The target is a DUF1997 domain-containing protein from flowering plants (Mesangiospermae), and the sequence used may be just one domain of it. The binding site is a largely hydrophobic surface built from helices, strands and loops. Every structure and binding outcome here comes from computation rather than experiment.

Target sequence: MMKLQKLPLRPPIPPPTTTTIRRCEAVRAAAADEGGGSSSGTGTGSRRANLCAQRKERIKLPPDYHYGAATTTTSTSGSAFLFSDFLRHPSGVQALLNSRALQSFEPLDSNTYRCTLHRIQFLKIEVAPVMDLRVTPTTEDCTVEMLSCRFEGSEIVKQQNNLFSAFMRNHITWDTVGYEPCLDVDVSLKVTLEVYTKPFSLLPISAVEKPGNLLMQGLLDRLVPLLIEQLLRDYEAWVNEQLAESS

The starting design is a 68-residue minibinder: MSLEEELEKLLEKLGDPFMGMVLFVFIIYKAYNKPNNSDNEEDKEKDEEFLRKFVEAFKEMKKAAEKL

Predicted structure:
Amino acid sequence: MMKLQKLPLRPPIPPPTTTTIRRCEAVRAAAADEGGGSSSGTGTGSRRANLCAQRKERIKLPPDYHYGAATTTTSTSGSAFLFSDFLRHPSGVQALLNSRALQSFEPLDSNTYRCTLHRIQFLKIEVAPVMDLRVTPTTEDCTVEMLSCRFEGSEIVKQQNNLFSAFMRNHITWDTVGYEPCLDVDVSLKVTLEVYTKPFSLLPISAVEKPGNLLMQGLLDRLVPLLIEQLLRDYEAWVNEQLAESS
Amino acid sequence: MSLEEELEKLLEKLGDPFMGMVLFVFIIYKAYNKPNNSDNEEDKEKDEEFLRKFVEAFKEMKKAAEKL
């Protein structure tokens, strides 16, 4: 999940997360029941593999994160620099967008940005990823969605855009006011692949989806701790910056 | 040889449909790979373990395909 960058924070409608995850799981279950049975399971019929993964983490926030600013003589009107304040601040939006990885971005609407990441070299392939990211902060949670991921580069790279699609949803909730402040992060990932190449196109779809799901889960298992670690470091940096500016 | 060379050979055999998935995984990895973390031996080991598991999963798919 890419962190999202600066944006005026507007609370949008929150409910699709659970429905989207359920729909992914329901589509996979239905595809297993119907797609596997009715989709021309004759080896050359269905070409689409649907992959899903999800990872939830709960992290206990150290008291210093929501009180770090409160120990200064210049802290604002009795409020600490809360995590929820950070996410509504432009620096918090930049952290959510992972602006370090962005070469550029273009607003598509009030909550959605087309983000071009820095060109990277993978093996012998040069690619510039382009992601449409939607940031939906409210007073109680924040949702970051990668609505699409496209590749720019050589013709071979661009052809993948017809064969691959991905959607990622990161739902962030927090309780930074209670006795034990905590952060909850729920990341879900849905990937589709068109499998044209023989002999792989002759496999039962489950022979592609089962190892593919393990890969997607492995990605989330590595990614989610990194996402949380980075978000918390950005929060700490923001608090320190606020303290320095209020001297 | 190296895990990168092994992955390259696997991608040649798996064809175009799987390249998007590999690119996506690599892109996500690079997006969260910070310069300060690049010096951490523990992070390097975790990254190599992840990549090894990735290569092994593709080998499983190739193995299944060879039975056809």

The binder has three helices, and the second lies along the site. Below, residues numbered up to 68 are the binder's, and higher numbers are the target's. Each candidate is built on the current lead, initially the starting design, and compared with it.

What happens with P17L and A31G? Both lie in helix 2, where P17 rests against the target's V195 and T197, and A31 makes a backbone hydrogen bond to N98. The candidate is a poorer predicted binder and is dropped. L17 shifts toward L193, F200 and V208, G31 lacks the N98 bond, and binder D16 loses its backbone bond to Q160. Proline may set the helix's start, and glycine may loosen its far end.

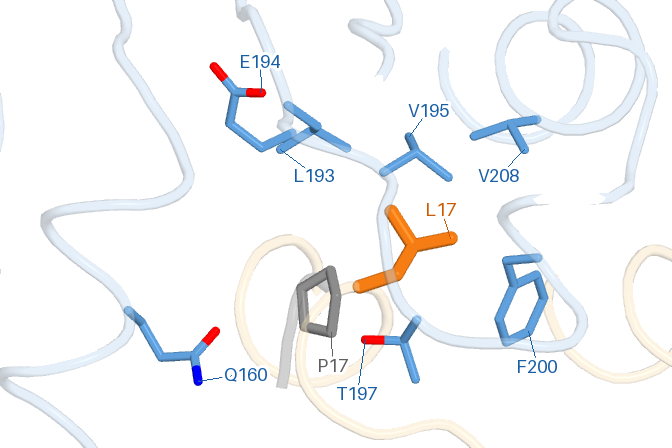
P17L near target L193, V195, T197, F200 and V208, with the old side chain gray, the new one orange and target residues blue. The close-ups each come from a single predicted structure, whose polar contacts are dashed; the text goes by what most predictions agree on, which may be fewer bonds.

How do F18L and Y32D fare together? In helix 2, F18 touches the target's F200 and V208, while Y32 lies against L223 and L227. This pair comes out behind in the prediction, and the binder cannot be placed reliably. Shrinking one aromatic residue and putting a charge beside leucines could each be costly, but there are no dependable contacts to check.

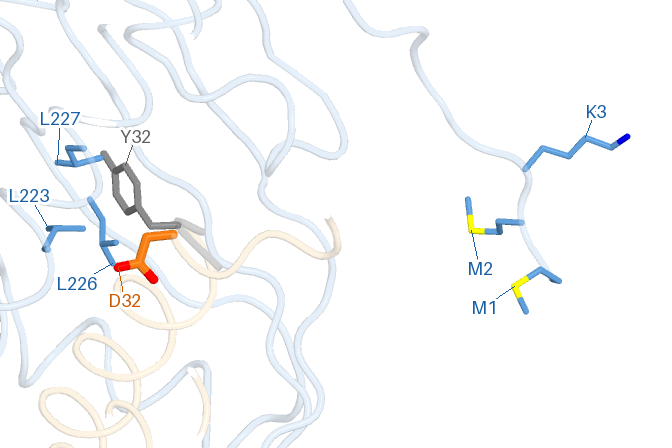
Y32D with target L223, L226 and L227.

What about I28S with L68A? I28 in helix 2 meets the target's M131, L219 and L223, and the terminal L68 meets L202 and L203. Predicted binding is about the same, so the lead stays. S28 keeps L219 and L223 but not M131, and A68 has no lasting contact. Neither large side chain appears essential.

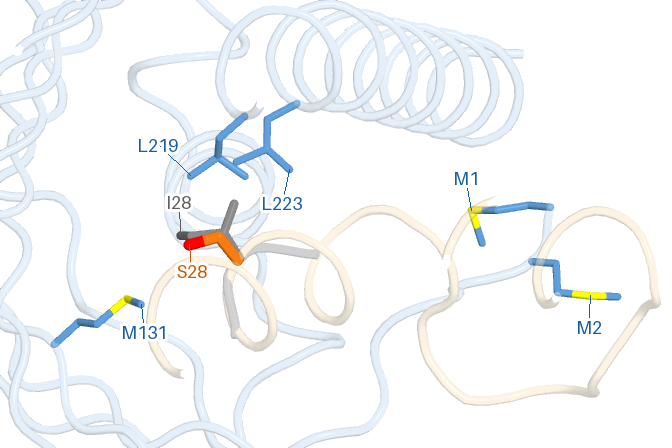
I28S with target M131, L219 and L223.

What follows from N37Q and D47Y? N37 sits in a loop with no consistent target contact, while D47 in helix 3 forms a salt bridge with the target's R222. The candidate comes out level in the prediction and is not kept. Q37 remains uninvolved, and Y47 only grazes R222. Binder D43 also pairs with that arginine, which may cushion the loss.

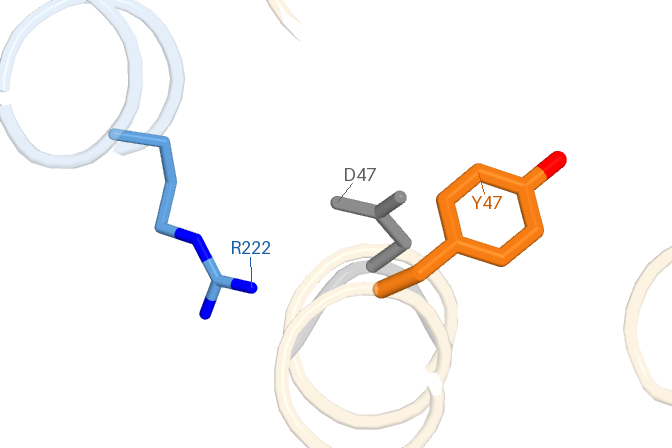
D47Y with target R222.

How does the design respond to Y32M and L68V? Y32 contacts the target's L223 and L227, and L68 contacts L202 and L203. It is predicted to bind about as well, leaving the lead unchanged. M32 keeps L223 and reaches N98, L117 and M131, while V68 retains both leucines. A flexible hydrophobic chain seems an adequate substitute for the ring at 32.

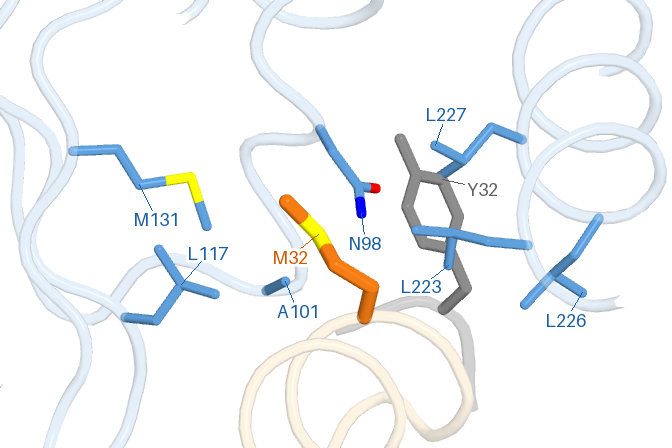
Y32M with target N98, L117, M131, L223 and L227.

Where do L11F and F58I leave the design? L11 in helix 1 touches the target's F122, and F58 in helix 3 just brushes L215. The prediction shows no real change, and neither is adopted. F11 adds L123 to its contact with F122, while I58 falls out of touch. These positions may be too peripheral to matter much, or their effects may cancel.

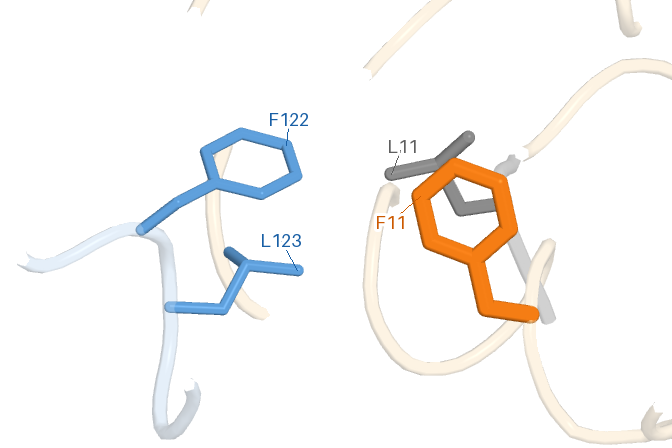
L11F with target F122 and L123.

What does M19V do alone? M19, early in helix 2, reaches the target's I125, I156 and Q160. The candidate is a comparable predicted binder, so methionine stays. The shorter valine retains only Q160, and binder D16 switches its backbone hydrogen bond from Q160 to T197. Methionine's long reach appears dispensable.

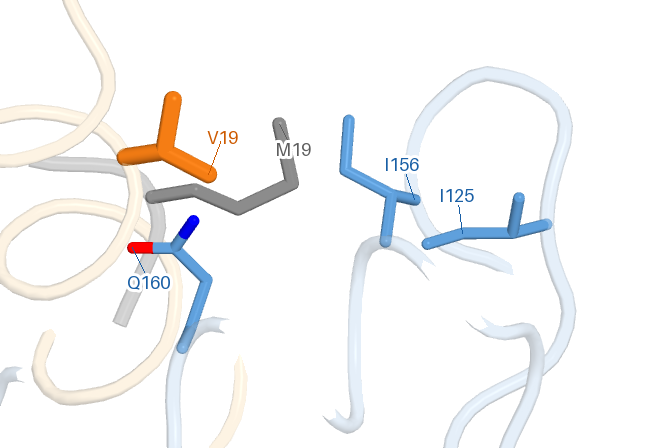
M19V with target I125, I156 and Q160.

What comes of K13W with I28Q? K13 in helix 1 skims the target's F200, and I28 contacts M131, L219 and L223. Predicted binding is stronger, and this becomes the current lead. W13 settles against F200, Q28 keeps L219 and L223, and binder P17 gains Y196. Aromatic packing by tryptophan is a plausible cause, although glutamine's share cannot be separated.

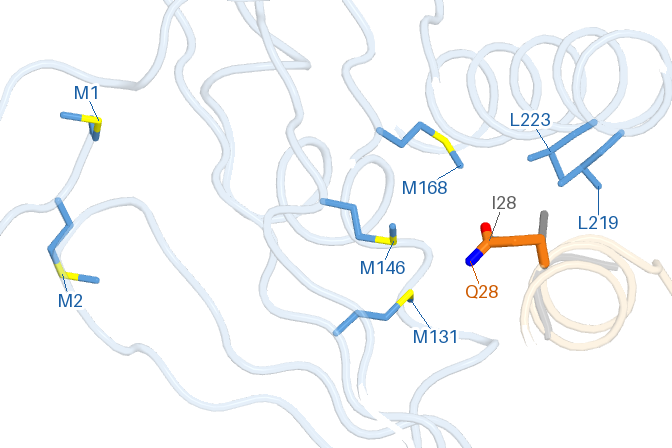
I28Q with target M131, L219 and L223.

How do V25F and Y32W compare with this lead? V25 in helix 2 touches the target's L219, and Y32 now meets N98, L223, L226 and L227. The candidate ties in the prediction and is set aside. F25 adds L215, W32 gives up L226, and binder K46 and F50 lose contact with R222 and G218, respectively. The bigger rings seem to fit, but mostly redistribute the packing.

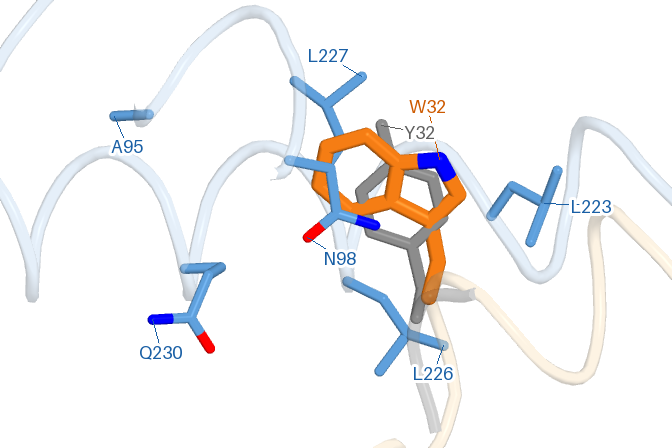
Y32W with target N98, L223, L226 and L227.

What is the effect of V22T and E56K? V22 in helix 2 sits against the target's F122, whereas E56 in helix 3 has no regular partner on the target. The result is a better predicted binder, and both replacements are carried forward. Threonine, similar in shape to valine, still touches F122, and K56 stays clear of the target. The contacts do not explain the gain.

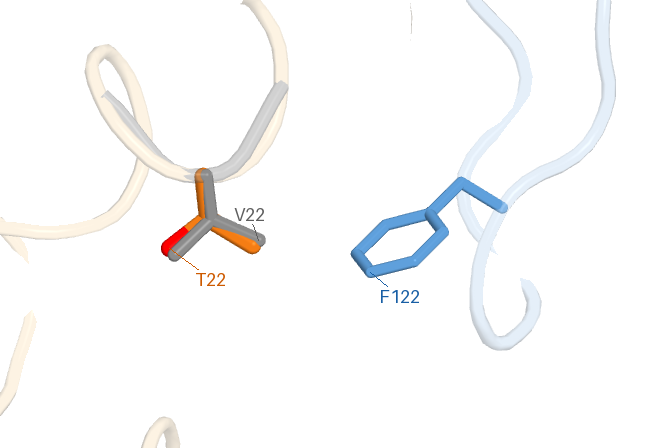
V22T with target F122.

What if M21A is combined with I27S? In helix 2, M21 nestles among the target's F164, L193, L215 and M216, and I27 meets I120, P129 and F151. The candidate is predicted to bind worse and is discarded. A21 reaches only L193, S27 only P129, and binder D16 loses its backbone bond to Q160. Both small side chains probably leave hydrophobic space unfilled.

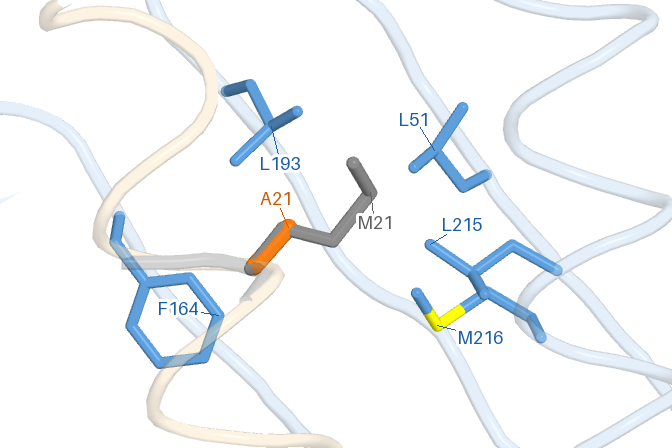
M21A with target F164, L193, L215 and M216.

How do D16H and A57L play out? D16, at the start of helix 2, hydrogen-bonds to the target's Y196 and, through its backbone, to Q160, while A57 in helix 3 touches P211. Predicted binding is far weaker, so the lead stands. H16 trades the Y196 bond for another to Q160, L57 moves onto L214 and L215, and binder M21 loses F164. Aspartate often stabilizes the start of a helix, and leucine may crowd helix 3, so either replacement could be responsible.

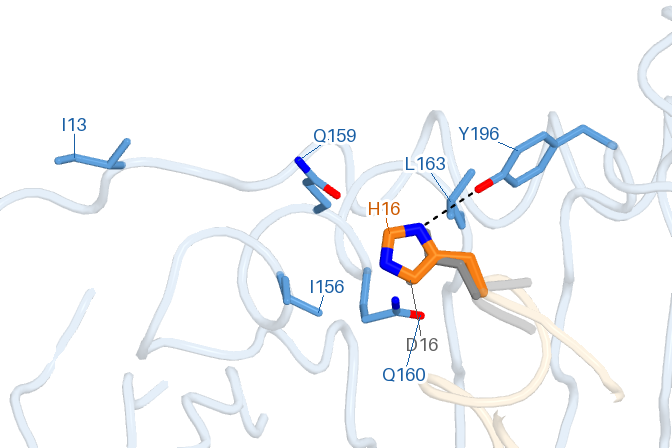
D16H with target Q160, L163 and Y196.

What does N36Y do by itself? N36, at the end of helix 2, makes no sustained contact with the target. The candidate comes out ahead in the prediction and takes over as the current lead. Y36 lightly touches the target's R233, and binder F50 gains L215. Tyrosine's length may extend the interface toward this polar edge, though so light a contact is only a partial explanation.

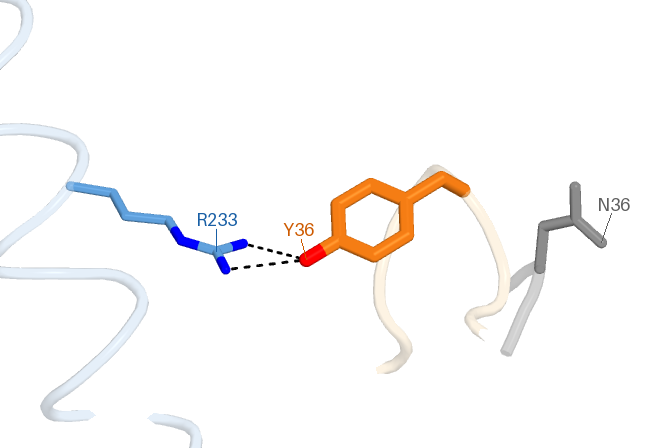
N36Y with target R233, the old binder overlaid on the new pose.

What happens when E8G joins F26H? E8 in helix 1 leans on the target's L123, and F26 in helix 2 on F122. This design is predicted to bind better, and both replacements enter the lead. G8 hardly reaches L123, while H26 contacts both I120 and F122. The smaller, more polar ring may sit more comfortably along that strand, but glycine could also contribute.

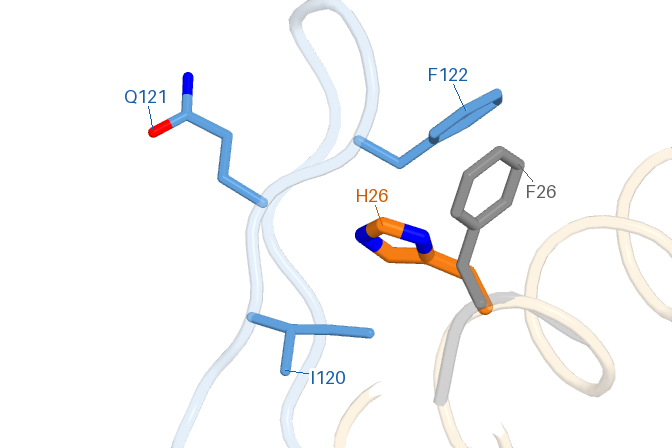
F26H with target I120, Q121 and F122.

How does M21A fare alongside V25A? M21 still meets the target's F164, L193, L215 and M216, and V25 meets L219. The candidate is a far poorer predicted binder and is not retained. A21 keeps only L193, although A25 still touches L219. Binder D16 again loses its backbone bond to Q160, and P17 leaves Y196 and T197. Trimming neighboring helix turns probably hollows out the interface core.

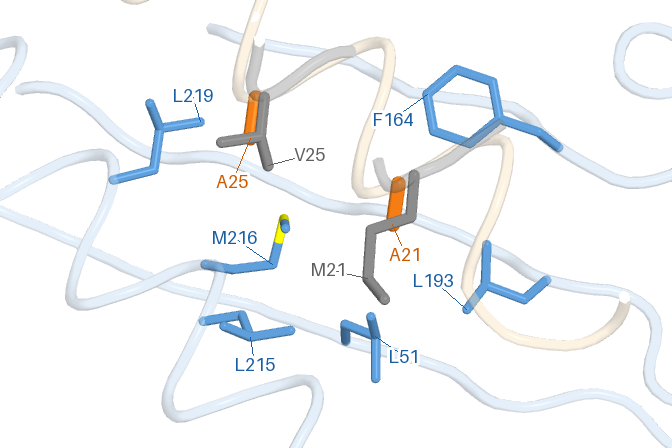
M21A and V25A with target F164, L193, L215, M216 and L219.

What does D47M do on its own? D47 still forms its salt bridge with the target's R222. This candidate comes out far behind in the prediction, with no trustworthy placement on the target, and aspartate stays. Methionine cannot pair with arginine's charge, but neither could the tyrosine tolerated earlier. The identity of the side chain or the altered lead may matter, so the lost bridge is not a full explanation.

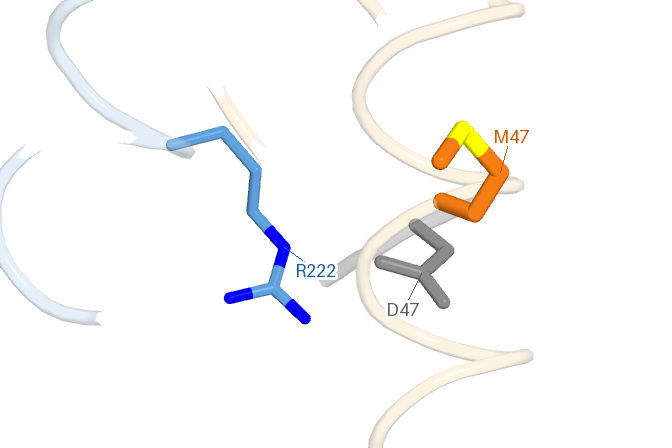
D47M with target R222, the variant overlaid on the earlier design's pose.

The best design overall carries E8G, K13W, V22T, F26H, I28Q, N36Y and E56K. It is a far better predicted binder than the start, with a confidently modelled interface in which Y36 now hydrogen-bonds to the target's Q230.

Final sequence: MSLEEELGKLLEWLGDPFMGMTLFVHIQYKAYNKPYNSDNEEDKEKDEEFLRKFVKAFKEMKKAAEKL

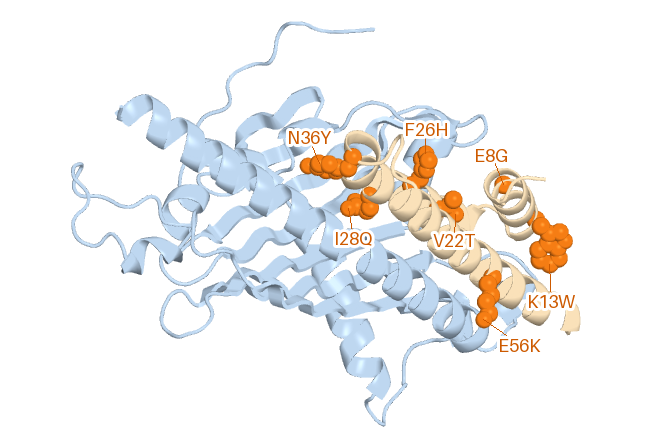
The final complex, with the target pale blue, the binder pale orange and side chains that differ from the start as orange spheres.

For this target, the predictions favor a central helix with substantial hydrophobic side chains. M21 fills the space among the target's F164, L193, L215 and M216, and I27 meets I120, P129 and F151. F24, never replaced, sits among M146, C149, F164, A166 and L189. D16 and P17 hold the helix's start near Q160 and Y196, while helix 3 covers L215 and offers D43 and D47 to R222.

Around this core, the predictions favor aromatic residues near F200, as with W13 and F18, and tyrosine at 36 near Q230 and R233, the only gain traced to a single replacement. Positions 22, 26 and 28 accept neutral polar side chains, and 32 accepts tyrosine, methionine or tryptophan.

The predictions argue against methionine at 47 and against alanine at 21, although the latter appears only alongside other replacements. The pairs P17L with A31G, F18L with Y32D, and D16H with A57L are also best avoided, though which partner does the harm remains unresolved.